# Mutations in a minibinder against a DUF309 protein

The surface covered by the binder was largely helical, with hydrophobic and aromatic side chains set among polar and charged ones, and it extended onto neighbouring loops. It belonged to a DUF309 domain-containing protein from Bacillales, against which variants of a 73-residue minibinder were ranked. All structures and binding outcomes were predictions, with no experimental measurements behind them.

Target sequence: MYPQAYIDYLAEFHGARDYFECHEILEDHWKKDPPGERKLHWVGLIQLAVALYHQRRNNFAGAERLMANSIRILASEKDAVESLGLDYSRFIELLRRTHQKIEAHSPYESIMLPIADEALIKACRKQCEKKSYEWGANAAPDAFIIDKHRLRDRTEVIAERDKQIKRRKKSRG

Starting binder sequence: SKNRRRADKADAEWVLTKVIIAHEILEEKYGPQSEAAMEDLIAEFLLEEKGLDYDEDQVREIIREYLRRIAAQ

Computed backbone of the complex, before any changes:
Amino acid sequence: MYPQAYIDYLAEFHGARDYFECHEILEDHWKKDPPGERKLHWVGLIQLAVALYHQRRNNFAGAERLMANSIRILASEKDAVESLGLDYSRFIELLRRTHQKIEAHSPYESIMLPIADEALIKACRKQCEKKSYEWGANAAPDAFIIDKHRLRDRTEVIAERDKQIKRRKKSRG
Amino acid sequence: SKNRRRADKADAEWVLTKVIIAHEILEEKYGPQSEAAMEDLIAEFLLEEKGLDYDEDQVREIIREYLRRIAAQ
Repeated sequence: MYPQAYIDYLAEFHGARDYFECHEILEDHWKKDPPGERKLHWVGLIQLAVALYHQRRNNFAGAERLMANSIRILASEKDAVESLGLDYSRFIELLRRTHQKIEAHSPYESIMLPIADEALIKACRKQCEKKSYEWGANAAPDAFIIDKHRLRDRTEVIAERDKQIKRRKKSRG
Repeated sequence: SKNRRRADKADAEWVLTKVIIAHEILEEKYGPQSEAAMEDLIAEFLLEEKGLDYDEDQVREIIREYLRRIAAQ
């Protein structure tokens, strides 16, 4: 049985192509484990999504670093990758090709992770139906998803707090 | 121990992920910055995140390494 967070990640990844949300979902899941018990393969999947987020925004330096690290992690985690219902060899090959495109500064193109377990595909399609996503959508997402306004809203809140913090010493400093 | 080293690696890789996200947010918001100024912005951005216990020296070293690499590209 797959964690609901992983199904949700895959639905966002293949449906809305909302890679920032992919990162939020798995980060929340990853953080629930205590330090010392957190799983490296979740970080690899987070890095994959964030790499595509940056590629689509033409931050190729950030995208390349994250994709390279994602490949290093996930290649070393074969048993975990297979336990997540992915075809390991096709998955790593796909990531390496995507990394080469990022190195070449190629425009973003959507990808499909090679899910080998039909039960997982059914669960993800069901989640997409609930969200009114098209599984495997190939259309370019709208500007909201590409620029993810929540990040910009949080930056404005933090900038206002920076003004207040400059008046006070930092508690961690 | 091997399990502790894997967990430490997972934490460091996660920090790097957050550094790259923060850098893009802050660069878009504030425009070009010196490496020293951008390090301070990123560190303050990450250290304000509740529920995460960062080692500030570790975070800053990861920031410096990242900024150095993108400057060399």

Each step mutated the best design so far, termed the reference, and was compared with it.

## Step 1: N3T/W14R

The model suggested that N3T/W14R severely hindered recognition of the target, and the reference was kept. Binder Asn3 had only grazed target Gly36, whereas Trp14, in helix 1, had lain against target Glu27 and Trp30 and hydrogen-bonded to the former. The variant could not be placed reliably. Loss of the aromatic ring was the likelier cause, although the mutations were not separated.

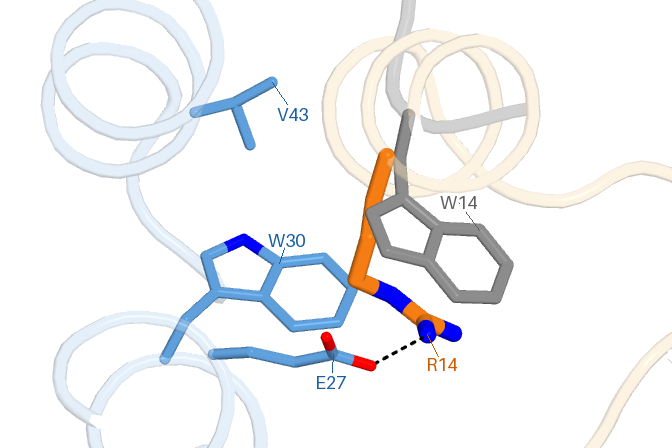
W14R beside target Glu27, Trp30 and Val43, with the old side chain in gray, the new in orange and target residues in blue. These views use one predicted model apiece and draw its polar contacts as dashes; some don't hold up in repeat predictions, and the text doesn't count them.

## Step 2: A7N/I25E

With A7N/I25E applied, predicted binding was enhanced, and the variant became the reference. In the binder's opening loop, Asn7 kept alanine's contact with target Gly36, hydrogen-bonded to its backbone and reached target Glu37. In helix 1, Glu25 rested on target His149, whereas isoleucine had met target Leu151. Either polar replacement might have supplied the gain.

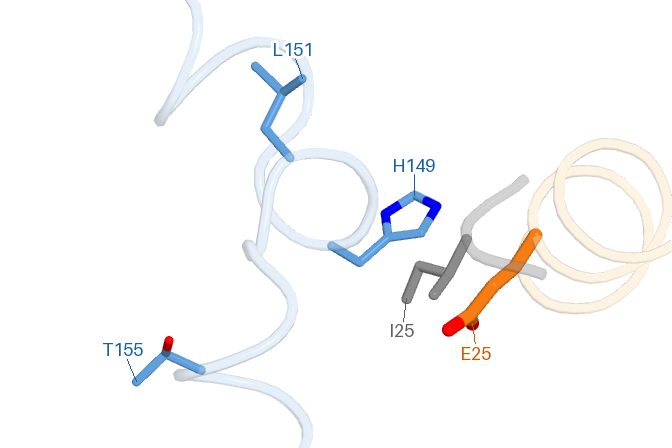
I25E with target His149, Leu151 and Thr155.

## Step 3: A10Y/K18T

Introducing A10Y/K18T into helix 1 was predicted to lower binding, and the pair was dropped. Binder Tyr10 touched target Leu40, as alanine had. Thr18, however, lost lysine's hydrogen bond to target His23 and salt bridge to target Glu27, plausibly because threonine is short and neutral. Binder Lys9 also approached the like-charged target Arg72.

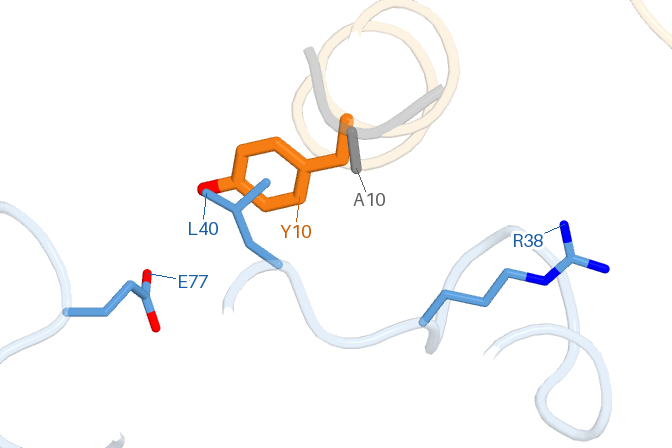
A10Y with target Arg38, Leu40 and Glu77, the old binder overlaid on the new pose.

## Step 4: L16P

Modelling indicated that L16P hindered recognition, so leucine stayed. Binder Leu16 had only brushed target Arg65 and Asn69, but with proline the pose shifted and binder Glu13 lost its hydrogen bonds to target Gln47 and Asn69. Proline lacks a backbone amide hydrogen and may have distorted helix 1 here.

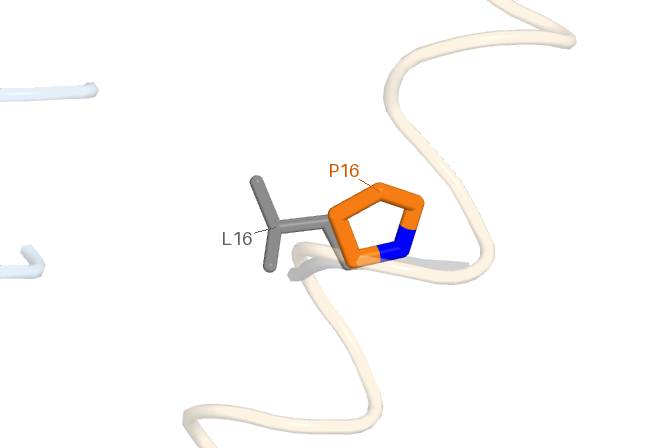
L16P, with the old binder overlaid on the new pose and no target residue near enough to draw.

## Step 5: E13K

With E13K in place, computed binding was reduced, and the reference stood. In helix 1, Lys13 preserved the backbone hydrogen bond to target Gln47 and the contact with target Ile73, but lost glutamate's other hydrogen bonds to target Gln47 and Asn69. It also brought positive charge near target Arg72, a likely source of repulsion.

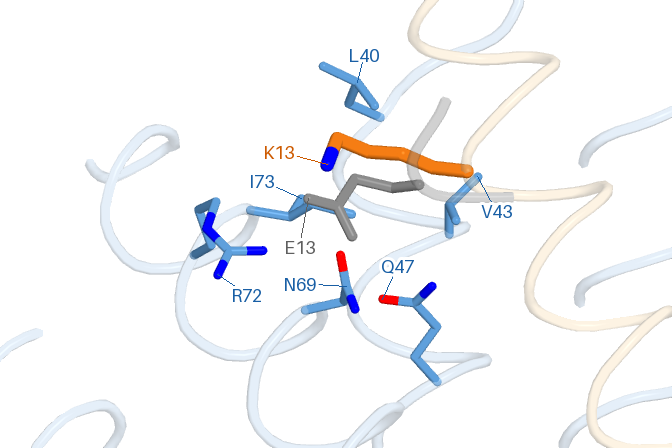
E13K with target Gln47, Asn69, Arg72 and Ile73.

## Step 6: Q73V

Introducing Q73V left predicted binding essentially intact, and the mutation was not adopted. The binder's terminal glutamine had skimmed target Ala61 and Glu64, while valine made no lasting contact. A salt bridge appeared between binder Glu44 and target Arg168 without evident benefit.

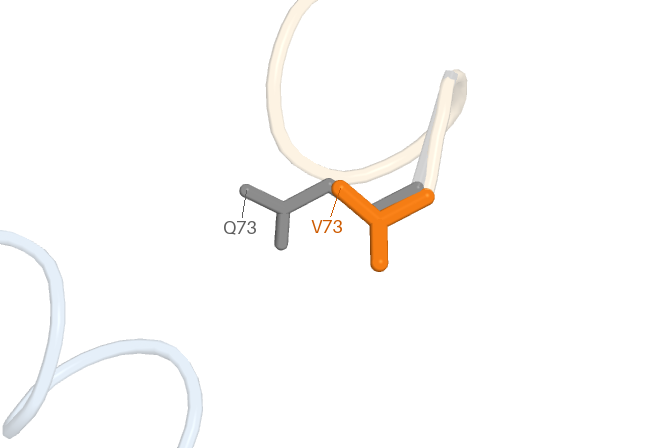
Q73V, with the old binder superimposed on the new pose and no target residue within drawing range.

## Step 7: I21P/E24P

The model suggested that I21P/E24P greatly impaired recognition, and both mutations were discarded. Binder Ile21 had nestled against target Phe20, His23 and Val50, while binder Glu24 had formed a hydrogen bond with target His54 and a salt bridge with target Arg57. No dependable complex emerged. The prolines removed these side chains and probably disrupted helix 1 as well.

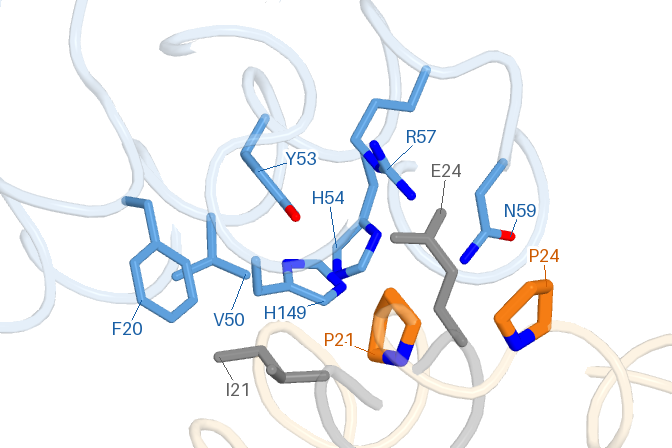
I21P/E24P overlaid on the earlier pose, with target Phe20, Val50, His54 and Arg57.

## Step 8: N7H/T17K

With N7H/T17K applied, predicted binding fell sharply, leaving the reference unchanged. Binder Asn7 had bonded to the backbone of target Gly36. Thr17, in helix 1, had hydrogen-bonded to target Gln47 while touching target Val50 and Leu66. The variant's placement was uncertain. A long, charged lysine probably fitted poorly against that partly hydrophobic patch, though His7 may have contributed.

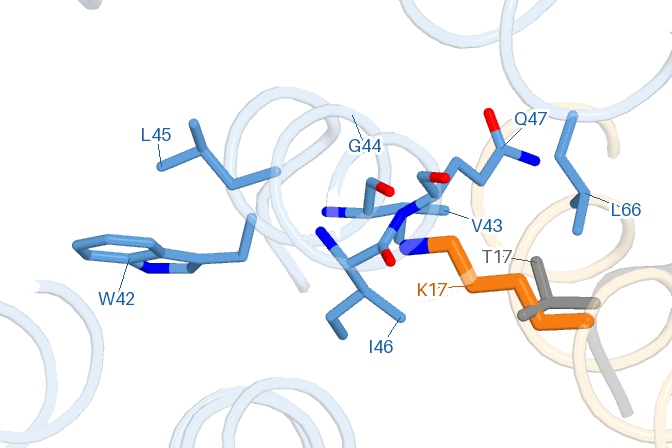
T17K overlaid on the earlier pose, with target Val43, Ile46, Gln47 and Leu66.

## Step 9: A10W

Introducing A10W was expected to lower binding, so alanine was retained. Like alanine and tyrosine at this helix 1 position, tryptophan leaned on target Leu40. The extra bulk found no new partner, and the contacts did not explain the decline.

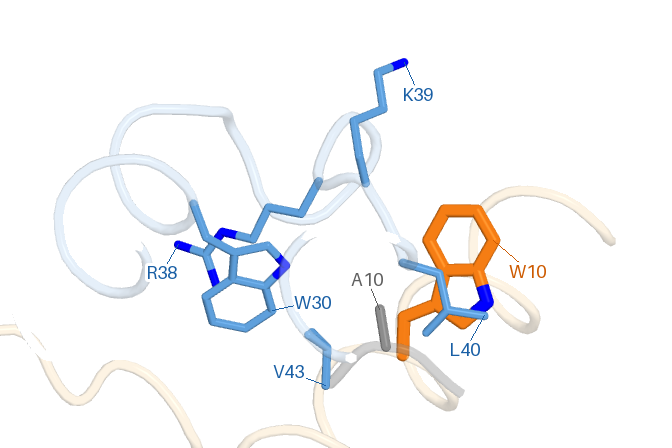
A10W with target Trp30, Arg38, Lys39, Leu40 and Val43.

## Step 10: E13P

Modelling indicated that E13P enhanced recognition, and it entered the reference. Binder Pro13 kept the backbone hydrogen bond to target Gln47 and the contact with target Ile73. The pose shifted, and binder Phe45 met target Arg161. Like lysine, proline gave up glutamate's other hydrogen bonds, but it placed no positive charge beside target Arg72. Its rigid ring may also have suited this site nearer the start of helix 1, since helices tolerate proline best at their beginnings.

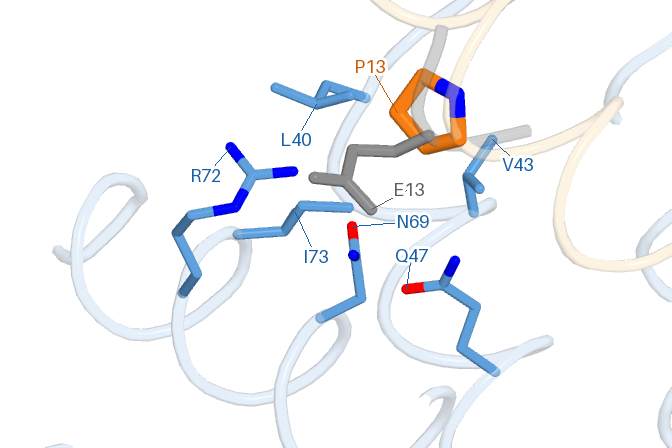
E13P with target Gln47, Asn69, Arg72 and Ile73.

## Step 11: R5F/K29Q

With R5F/K29Q applied, modelled binding was reduced, and neither mutation was kept. Binder loop position 5 had no persistent target contact before or after, and Gln29, in helix 1, lost only lysine's glancing contact with target Arg154. The pose moved, but the contacts offered no clear explanation.

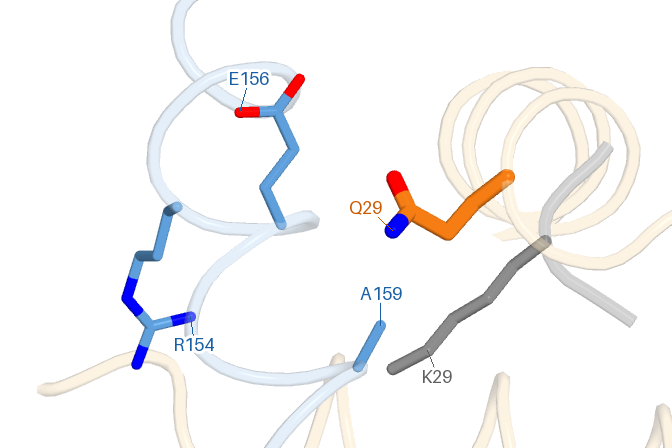
K29Q with target Arg154, Glu156 and Ala159.

## Step 12: I20V

Introducing I20V raised predicted binding, and the mutation was carried forward. In helix 1, valine retained isoleucine's contacts with target His54, Gly62 and Leu66 but released Arg65. As the pose adjusted, binder Trp14 hydrogen-bonded to target Glu27, and binder Leu16 and Ile21 reached target Leu66 and Phe20, respectively. Binder Thr17 parted from target Leu66, and binder Glu28 from target Arg150. The smaller side chain may have let the helix settle more favourably overall.

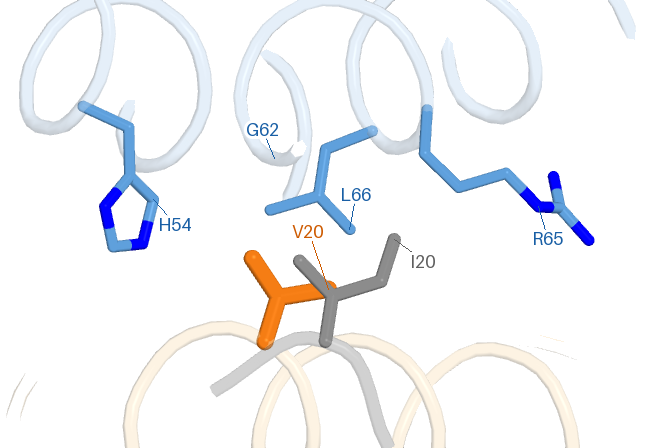
I20V with target His54, Gly62, Arg65 and Leu66.

## Step 13: R6V/E25H

The model suggested that R6V/E25H enhanced recognition, making this variant the reference. Binder loop position 6 remained without a stable partner, and His25 only grazed target His149, whereas glutamate had rested on target His149 and Leu151. Binder Glu28 regained its salt bridge to target Arg150, and binder Gln73 settled against target Ala61. The benefit may therefore have been indirect, and could not be assigned to either mutation.

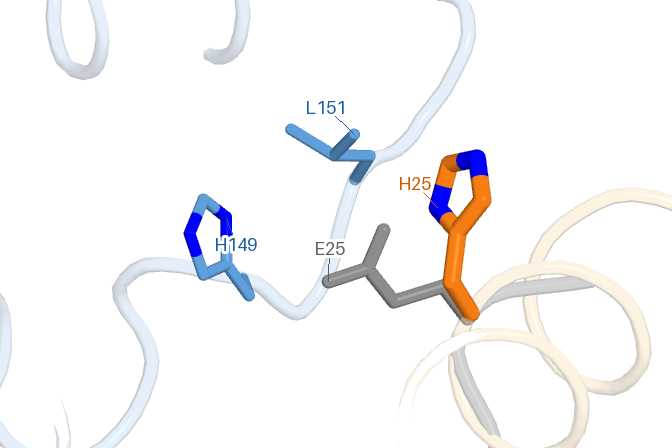
E25H with target His149 and Leu151.

## Step 14: W14N/I21L

With W14N/I21L in helix 1, computed binding was reduced, and the pair was rejected. Binder Asn14 hydrogen-bonded to target Glu27 and still touched target Trp30 and Val43, but no longer Lys31. Binder Leu21 kept target Val50 while exchanging Phe20 for His23 and Tyr53. The pose shifted, and hydrogen bonds to target His23 and Asn59 disappeared. Either the missing ring or the altered branching could have loosened the fit.

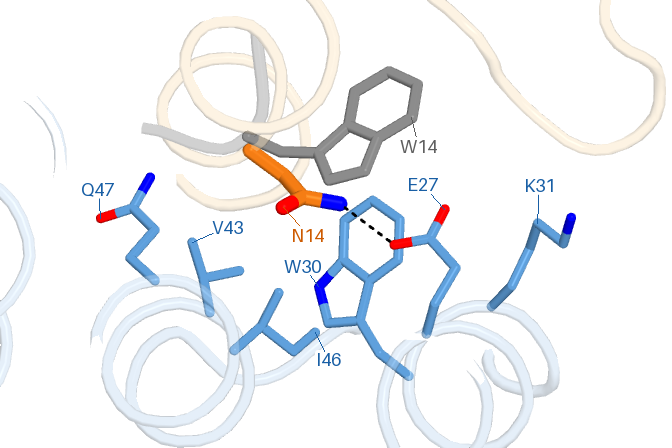
W14N with target Glu27, Trp30, Lys31 and Val43.

## Step 15: V20A

Introducing V20A was predicted to leave binding about the same, and valine stayed. Binder Ala20 held target Leu66 but lost His54 and Gly62, and binder Tyr66 also left target Gly62. This helix 1 position apparently needed little bulk.

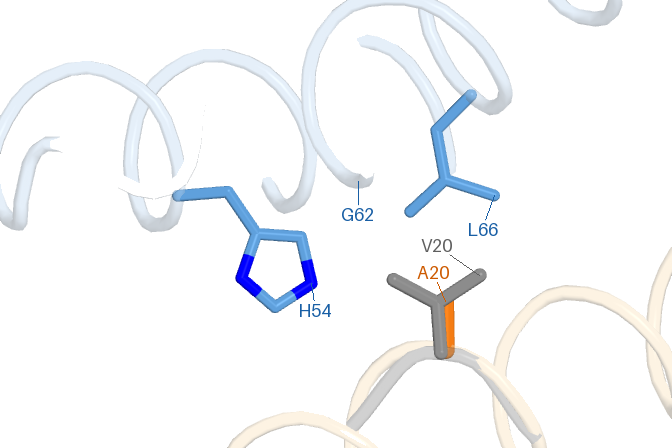
V20A with target His54, Gly62 and Leu66.

## Step 16: R69A

Modelling indicated that R69A did not appreciably affect recognition, and the reference was retained. In helix 3, binder Arg69 had lain against target Arg65 despite their like charges, whereas alanine scarcely reached it. Lost packing and relieved repulsion may have cancelled.

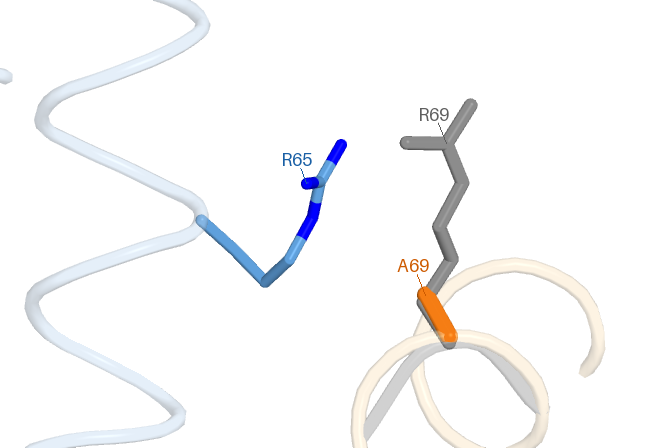
R69A with target Arg65.

## R6V/A7N/E13P/I20V/I25H combined

The best design overall came from step 13. Its interface was modelled with confidence, and its predicted binding was far better than that of the start.

Final binder sequence: SKNRRVNDKADAPWVLTKVVIAHEHLEEKYGPQSEAAMEDLIAEFLLEEKGLDYDEDQVREIIREYLRRIAAQ

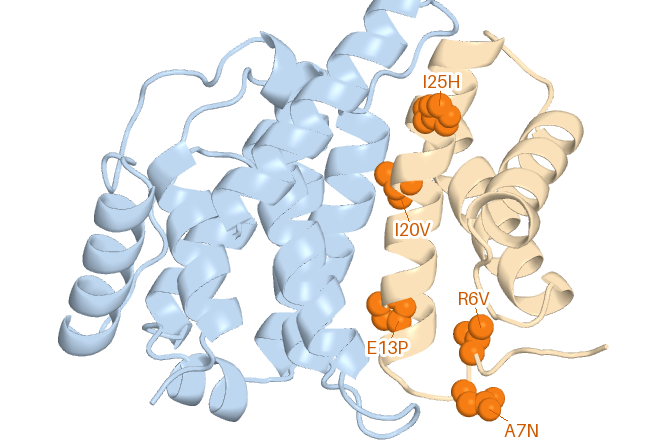
The final complex, with the target in pale blue, the binder in pale orange and side chains differing from the start as orange spheres.

## What the predictions favoured

The predictions favoured an interface carried by binder helix 1. Its nonpolar contacts came from aromatic Trp14 against target Trp30 and Val43, a compact valine or alanine at position 20 against target Leu66, and branched Ile21 against target Phe20 and Val50. Its polar contacts paired small Thr17 with target Gln47, positive Lys18 with target His23 and Glu27, and acidic Glu24 and Glu28 with target Arg57. Several of these preferences rested on paired mutations or on contacts alone.

Proline was favoured at binder position 13, but disfavoured at 16 and jointly at 21 and 24. The predictions also argued against large aromatics at binder position 10, lysine at 13 and, on the evidence of paired mutations, positive charge at 14 or 17.